Side-chain changes in a minibinder against an NlpC/P60 domain protein

The target was an NlpC/P60 domain-containing protein from Mycobacteriales.

Target sequence: MLRPRLRTAGLTCAVCIALTVPLTTQTPTARADTGSSGSSGSVEIFLPVPTPAGLGALSAAMTQIGRPYKWGGTGPWSWDCSGLVQWAFSTVGISLPRVSQQQAKVGHAIPLSALAPGDIIVFYRDASHVGIYAGLGMVFNAYGPNGVPIGFTPLSHWSDIKTIRRFG

Starting binder sequence: DEEEEKQRRYREMLRVVAEKARENPDLDADEVFEIFREMAKEYGLENEIKGFEEAYEELRRLKRQ

Modelled complex:
Amino acid sequence: MLRPRLRTAGLTCAVCIALTVPLTTQTPTARADTGSSGSSGSVEIFLPVPTPAGLGALSAAMTQIGRPYKWGGTGPWSWDCSGLVQWAFSTVGISLPRVSQQQAKVGHAIPLSALAPGDIIVFYRDASHVGIYAGLGMVFNAYGPNGVPIGFTPLSHWSDIKTIRRFG
Amino acid sequence: DEEEEKQRRYREMLRVVAEKARENPDLDADEVFEIFREMAKEYGLENEIKGFEEAYEELRRLKRQ
Repeated sequence: MLRPRLRTAGLTCAVCIALTVPLTTQTPTARADTGSSGSSGSVEIFLPVPTPAGLGALSAAMTQIGRPYKWGGTGPWSWDCSGLVQWAFSTVGISLPRVSQQQAKVGHAIPLSALAPGDIIVFYRDASHVGIYAGLGMVFNAYGPNGVPIGFTPLSHWSDIKTIRRFG
Repeated sequence: DEEEEKQRRYREMLRVVAEKARENPDLDADEVFEIFREMAKEYGLENEIKGFEEAYEELRRLKRQ
């Protein structure tokens, strides 16, 4: 049986002009559990607990294990990073933008300390890669170059997390 | 070091889940999740995935509506 090969890359998540019009005005923000000395009391507390939608998307994405990465891929036979994520969340009724740069701007921004399985993690300053966190330091992703089997990559592979987003 | 050992077991567990799913490409999400659950048992990680199980059961309830 062939083992999936992981490659050093960060370059190869597709930028495609698909589905461009999500709600898009959030910037990534790290937050403590009680970050506001708020006068009006909306305190957002983020727990490291999976949402049903996030975990459903993760499980759906895992059905694509071993299929090849392809720049611009939209399935079902091959995927790029953001195409896989978009499709996975569509299976749980959540519409994401086609490109990772726009995926970086939707959902709830989650601080790293509250990262949970099912959250998406967007990597690099230019937001050029995205994967779904699978817990215990592992990320499920389509990560190039072309032909590399979709699968798990240790989160420690990256040093430059741009934002973490949660849905559901 | 206990956390490191847990991560090593989880990484190996995930490699096995990937291999099993690749051997049967017709599996659906529920079936892949069941393999995930079975492997967590084999690797002694049942406690670490209780949150996954709870969220997945809630997902199933929502899909059935």

All structures and outcomes described here were computed, not measured, and rest on assessing the interface in predicted complexes.

The first step changed the binder's Ala29→Phe. According to the prediction, this variant bound worse than its parent, the best design so far. Ala29, at the start of the second helix, had rested against the target's Ser59. With phenylalanine, the complex could not be modelled reliably, perhaps because the large ring did not fit so close to the target's helix. The starting design remained the parent.

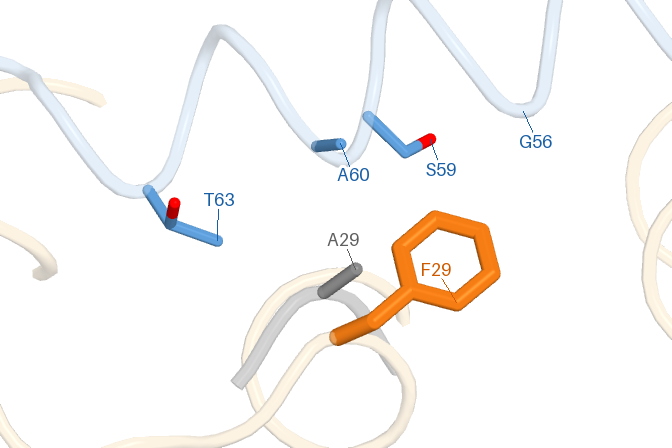
Ala29→Phe laid onto the parent's pose near the target's Gly56, Ser59, Ala60 and Thr63, with the old side chain gray, the new one orange and target residues blue. The close-ups each come from a single predicted structure, whose polar contacts are dashed; some don't hold up in repeat predictions, and the text doesn't count them.

Tyr10→Leu, in the binder's first helix, produced looser predicted binding than the parent. Tyr10 had hydrogen-bonded to the backbone of the target's Ala134 and lain against Ala134, Gly135, Leu136 and Met138. Leucine has neither a flat ring nor a side-chain hydrogen-bond donor, and the variant had no dependable placement. Tyrosine stayed.

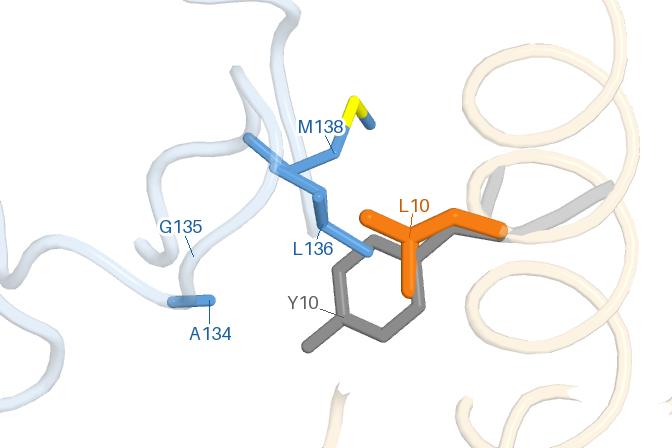
Tyr10→Leu laid onto the parent's pose, with the target's Ala134, Gly135, Leu136 and Met138.

Given Ala29→Pro, the variant was expected to far surpass the parent in binding. Proline kept alanine's contact with the target's Ser59 and also reached Ala60 and Thr63. Elsewhere, the binder's Ala21 met the target's Ile65, and its Leu62 met the target's Pro52. Proline suits the first turn of a helix, and its compact ring probably added contact without the bulk of phenylalanine. This variant became the parent.

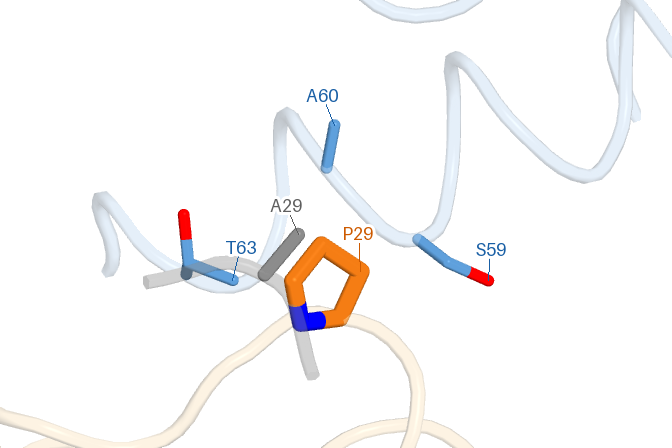
Ala29→Pro beside the target's Ser59, Ala60 and Thr63.

The next step combined Arg11→Met + Pro29→Leu + Val32→Gln, and the variant was predicted to bind far worse than the parent. The binder's Arg11 had touched the target's Met138, while Pro29 and Val32 together covered the target's Ser59, Ala60, Met62 and Thr63. No trustworthy complex emerged. Longer side chains may have crowded that helical face, but no single change could be blamed, and all were discarded.

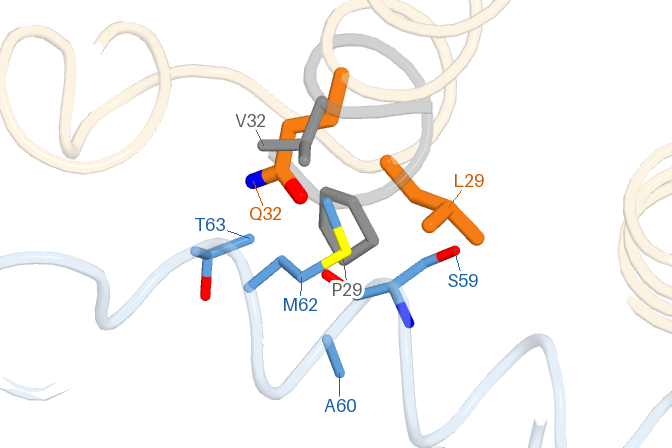
Pro29→Leu and Val32→Gln laid onto the parent's pose, with the target's Ser59, Ala60, Met62 and Thr63.

Ala21→Val, in the first helix, gave much tighter predicted binding than the parent. Both alanine and valine touched the target's Ile65, so the gain involved no new partner. Valine's extra methyl groups probably filled the space beside this hydrophobic loop residue more completely. Val21 joined Pro29 in the new parent.

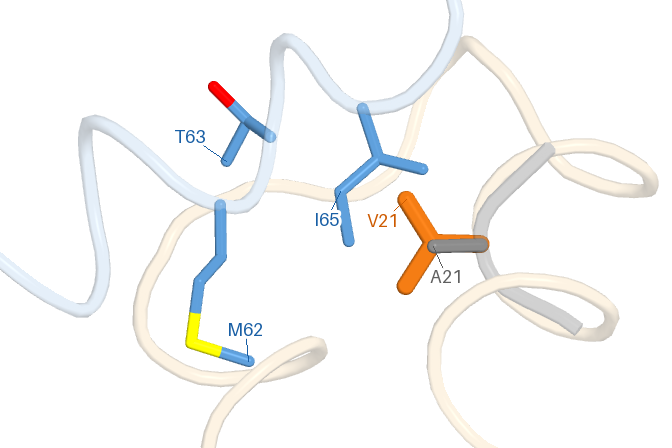
Ala21→Val with the target's Met62, Thr63 and Ile65.

With Leu14→Val, the variant was expected to fall short of the parent in binding. From the first helix, valine still reached the target's Met138 and Phe152, as leucine had. The binder's Gln7 and Phe33 picked up the target's Leu136 and Leu55, respectively, while its Leu62 lost the target's Pro52. These shifts did not clearly explain the decline, though the shorter valine may have fitted less snugly. Leu14 was retained.

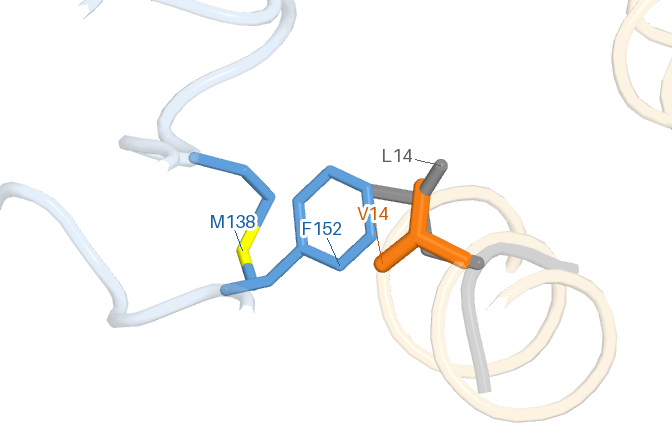
Leu14→Val against the target's Met138 and Phe152.

Tyr10→Leu was then tried on the current parent and, according to the prediction, bound far worse. The hydrogen bond to the target's Ala134 disappeared, and leucine touched only Leu136. The binder's Arg11 also lost the target's Met138 and Pro154, and its Ala55 lost the target's Leu55. Tyrosine, which appeared to help seat other residues as well, was kept.

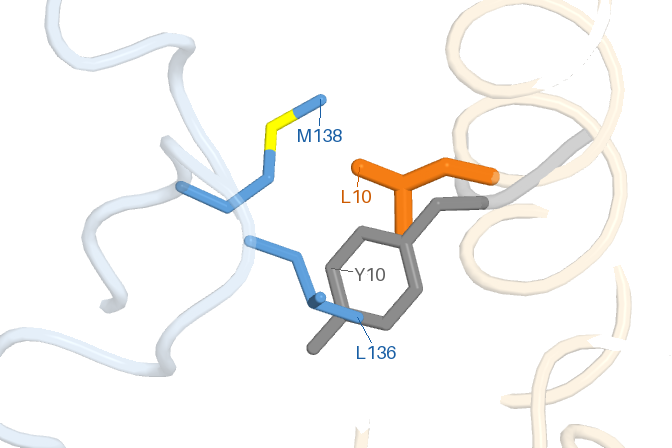
Tyr10→Leu with the target's Leu136 and Met138, the old binder laid onto the new pose.

Asp28→Ser, in the loop before the binder's second helix, produced predicted binding equivalent to the parent's. Either residue only grazed the target's Thr63, so the negative charge seemed to matter little there. The binder's Phe33 gained the target's Leu55, while its Phe52 lost the target's Ala134. The parent was unchanged.

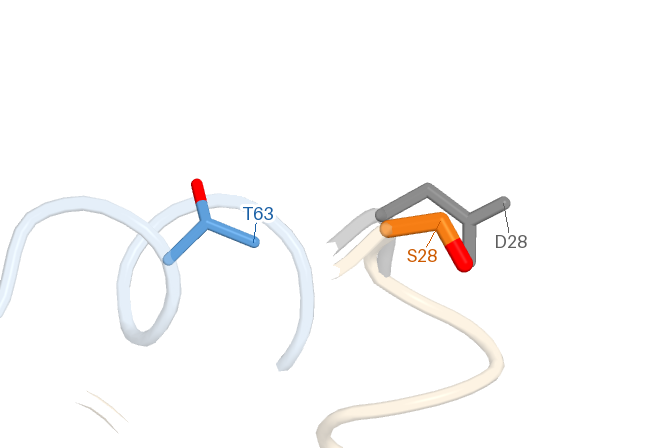
Asp28→Ser near the target's Thr63.

Given Gln7→Lys + Met39→Gln + Phe52→Met, the variant was expected to surpass the parent in binding. In the first helix, Lys7 settled against the target's Leu136, which glutamine had only brushed, plausibly using its long hydrocarbon stem. Binder position 39 had no lasting target contact before or after. In the third helix, the flexible Met52 kept phenylalanine's contacts with the target's Leu55 and Pro117 but gave up Ala134. The binder's Phe33 and Tyr56 also gained the target's Leu55 and Ser59, respectively. Credit could not be divided among the changes, and all three entered the new parent.

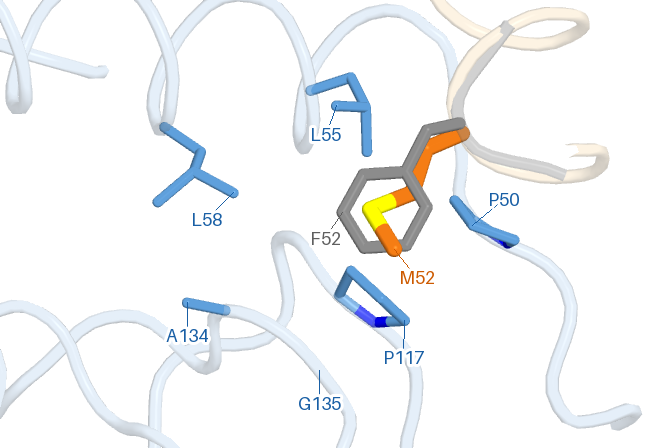
Phe52→Met among the target's Pro50, Leu55, Leu58, Pro117, Ala134 and Gly135.

The variant carrying Glu3→Leu + Ala18→Ser + Gly51→Ser was predicted to bind no differently from the parent. The binder's Leu3 skimmed the target's Leu136, where glutamate had made no regular contact. Ser18 touched the target's Ile65 as alanine had, and Ser51 firmed up glycine's faint contact with the target's Pro50. The binder's Arg11 lost the target's Pro154. The changes were either minor or offset one another, and none was kept.

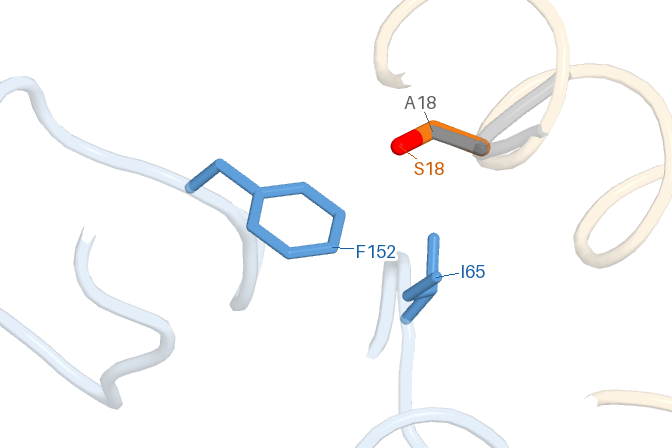
Ala18→Ser with the target's Ile65 and Phe152.

Ala18→Ile, in the first helix, left predicted binding level with the parent's. Isoleucine kept the target's Ile65 and extended to Phe152. The binder's Phe36 gained the target's Met62, while its Arg11 lost the target's Pro154. There was evidently room for a larger hydrophobic group, but the added contacts brought no net benefit. Ala18 stayed.

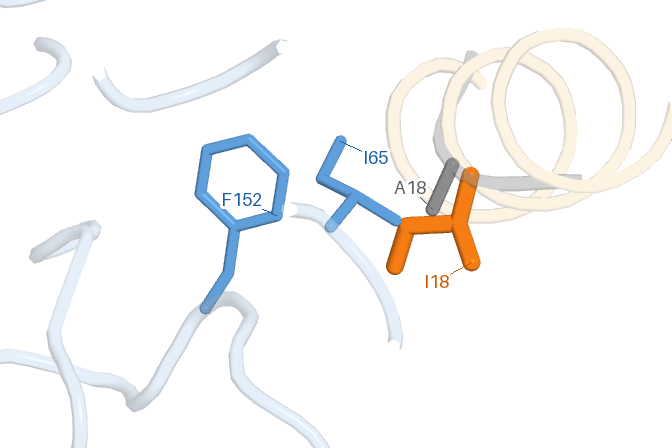
Ala18→Ile beside the target's Ile65 and Phe152.

With Arg11→Lys, the variant was expected to equal the parent in binding. Arginine had reached from the first helix to the target's Met138 and Pro154, whereas lysine touched only Met138. Another long, flexible, positively charged side chain apparently sufficed, and the Pro154 contact looked dispensable. The parent kept arginine.

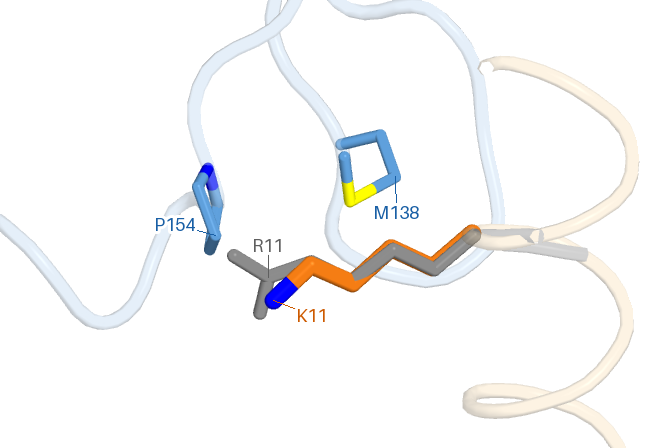
Arg11→Lys with the target's Met138 and Pro154.

According to the prediction, the Arg11→Phe variant bound far worse than the parent. Phenylalanine touched the target's Met138, lost Pro154 and added Ala134 and Phe152, but the binder sat in a different pose. The rigid ring may have been unable to fit where arginine and lysine could bend, so its new hydrophobic contacts came at the cost of the original arrangement. The change was dropped.

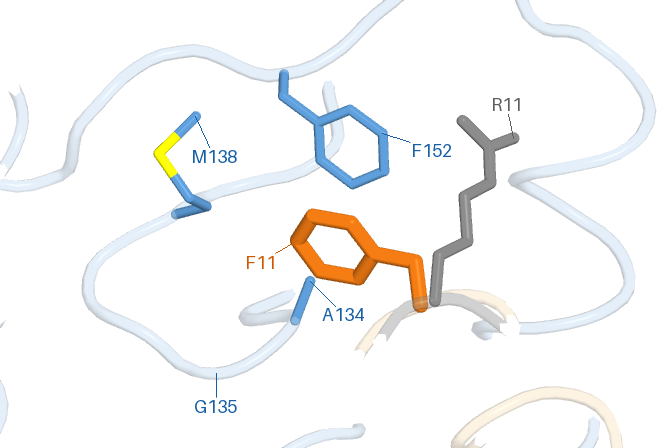
Arg11→Phe with the target's Ala134, Gly135, Met138 and Phe152, the old binder laid onto the new pose.

Tyr10→Trp produced predicted binding on a par with the parent's. Tryptophan hydrogen-bonded to the target's backbone at Gly135 as well as Ala134, and lay against Gly135, Leu136 and Met138, though no longer against Ala134. The binder's Lys6 gained the target's Leu136, and its Arg11 lost the target's Pro154. Like tyrosine, tryptophan pairs an aromatic surface with a hydrogen-bond donor, which probably explained why it could stand in. With no advantage, it was not adopted.

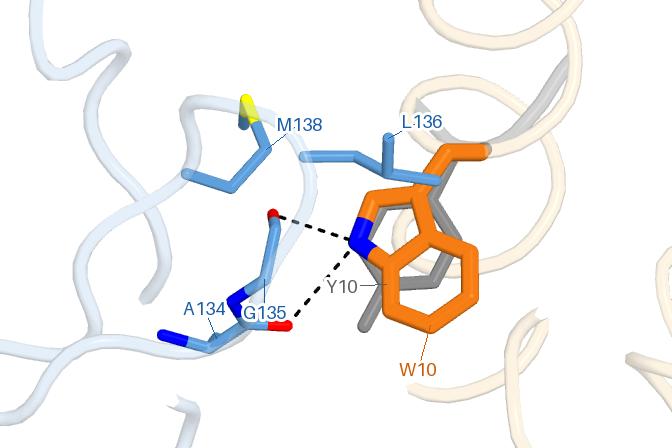
Tyr10→Trp against the target's Ala134, Gly135, Leu136 and Met138.

Given Tyr10→Leu on this parent, the variant was expected to fall far short in binding. Leucine touched the target's Leu136 and Met138 but lost Ala134, Gly135 and the backbone hydrogen bond. The binder's Arg11 again let go of the target's Met138 and Pro154. Hydrophobicity alone seemed insufficient here, although these variants did not separate the value of the ring from that of the hydrogen bond. Tyr10 remained.

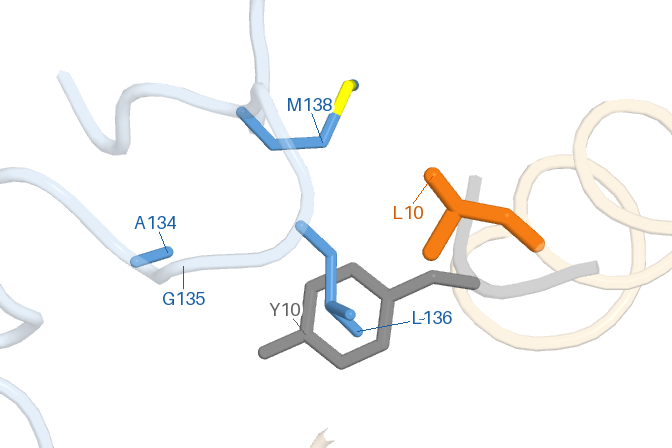
Tyr10→Leu with the target's Ala134, Gly135, Leu136 and Met138.

The Glu3→Gln + Leu27→Ala + Phe33→His variant was predicted to bind about as well as the parent. Binder position 3 stayed clear of the target, and loop position 27 only brushed the target's Thr63 with either side chain. In the second helix, His33 traded phenylalanine's contact with the target's Leu55 for glancing ones with Leu55 and Ser59. These positions appeared peripheral, and the parent stood.

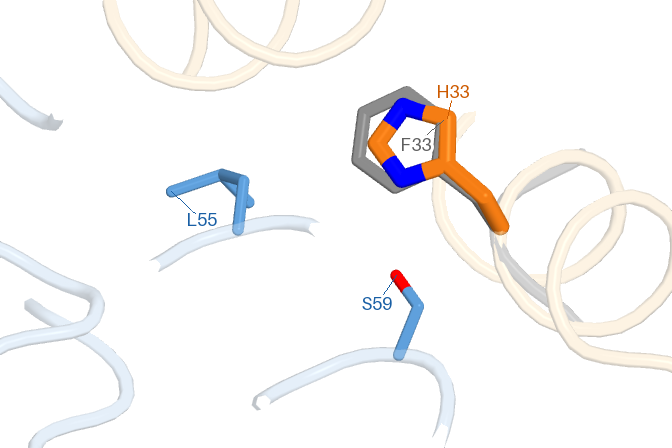
Phe33→His near the target's Leu55 and Ser59.

Val32→His, in the second helix, resulted in much looser predicted binding than the parent. Valine had nestled against the target's Met62 and Thr63, whereas the histidine variant could not be positioned with any certainty. A larger, more polar side chain probably suited this close contact poorly, a reading consistent with the earlier combination containing Val32→Gln. Valine was kept.

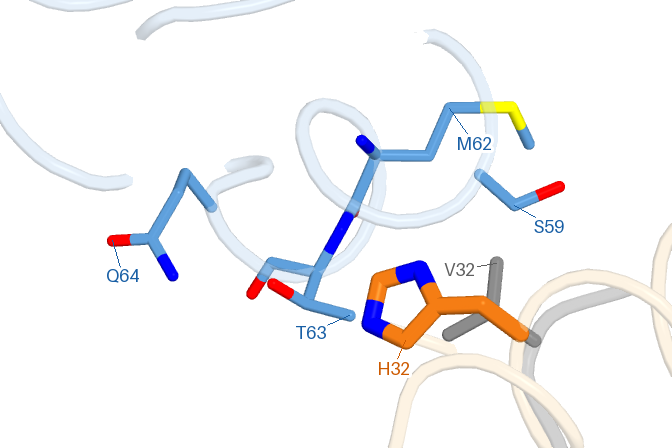
Val32→His laid onto the parent's pose, with the target's Ser59, Met62, Thr63 and Gln64.

With Ala55→Leu, in the binder's third helix, the variant was expected to bind far less well than the parent. Leucine kept alanine's contacts with the target's Pro50 and Leu55 and added Pro52. However, the binder's Glu58 lost the target's Pro52, and its Phe33 lost the target's Leu55. The extra bulk may have propped the surfaces apart, and the change was set aside.

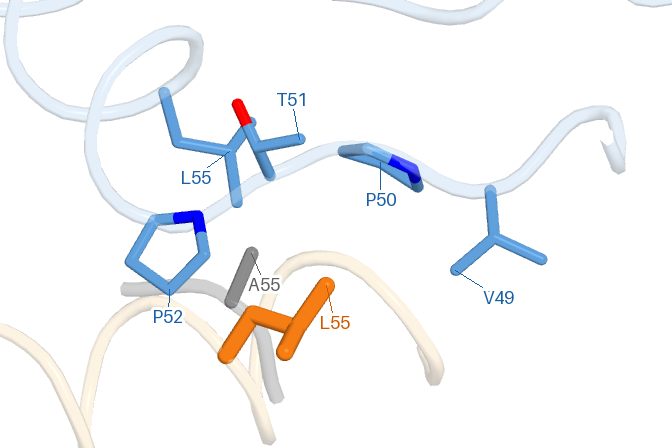
Ala55→Leu with the target's Val49, Pro50, Thr51, Pro52 and Leu55.

The best design overall carried Gln7→Lys + Ala21→Val + Ala29→Pro + Met39→Gln + Phe52→Met. It was predicted to bind far better than the starting design, with a confidently modelled interface.

Final binder sequence: DEEEEKKRRYREMLRVVAEKVRENPDLDPDEVFEIFREQAKEYGLENEIKGMEEAYEELRRLKRQ

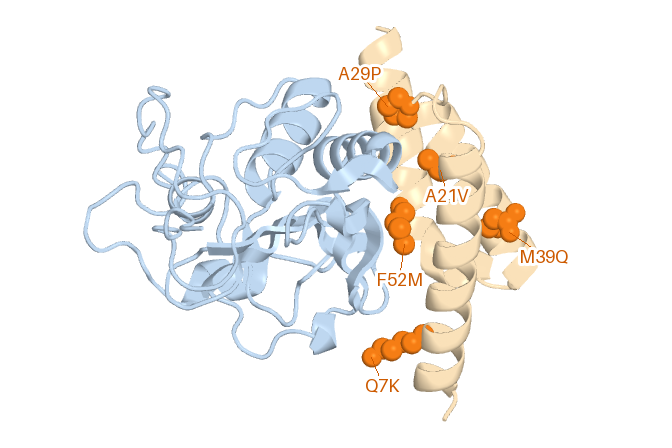
The whole final complex, with the target pale blue, the binder pale orange and side chains that differ from the start as orange spheres.

Against this target, the predictions favored a largely hydrophobic interface with carefully matched side-chain sizes. On the binder's first helix, they favored an aromatic hydrogen-bond donor at position 10, tyrosine or tryptophan, facing the target's backbone at Ala134. Position 11 accepted arginine or lysine beside the target's Met138, position 14 preferred leucine against the target's Met138 and Phe152, and position 21 preferred valine against the target's Ile65. On the second helix, compact Pro29 and Val32 best matched the target's helical face from Ser59 to Thr63. On the third, a small Ala55 suited the target's Pro50 and Leu55. The binder's Lys7, Gln39 and Met52 were supported only as a set, while its positions 3, 18, 27, 28, 33 and 51 appeared tolerant of the changes tried.

The predictions argued against leucine at binder position 10, phenylalanine at 11, shortening to valine at 14, and bulkier side chains at 29, 32 and 55. They favored modest additions that preserved the existing fit, since reaching more target residues did not by itself improve predicted binding.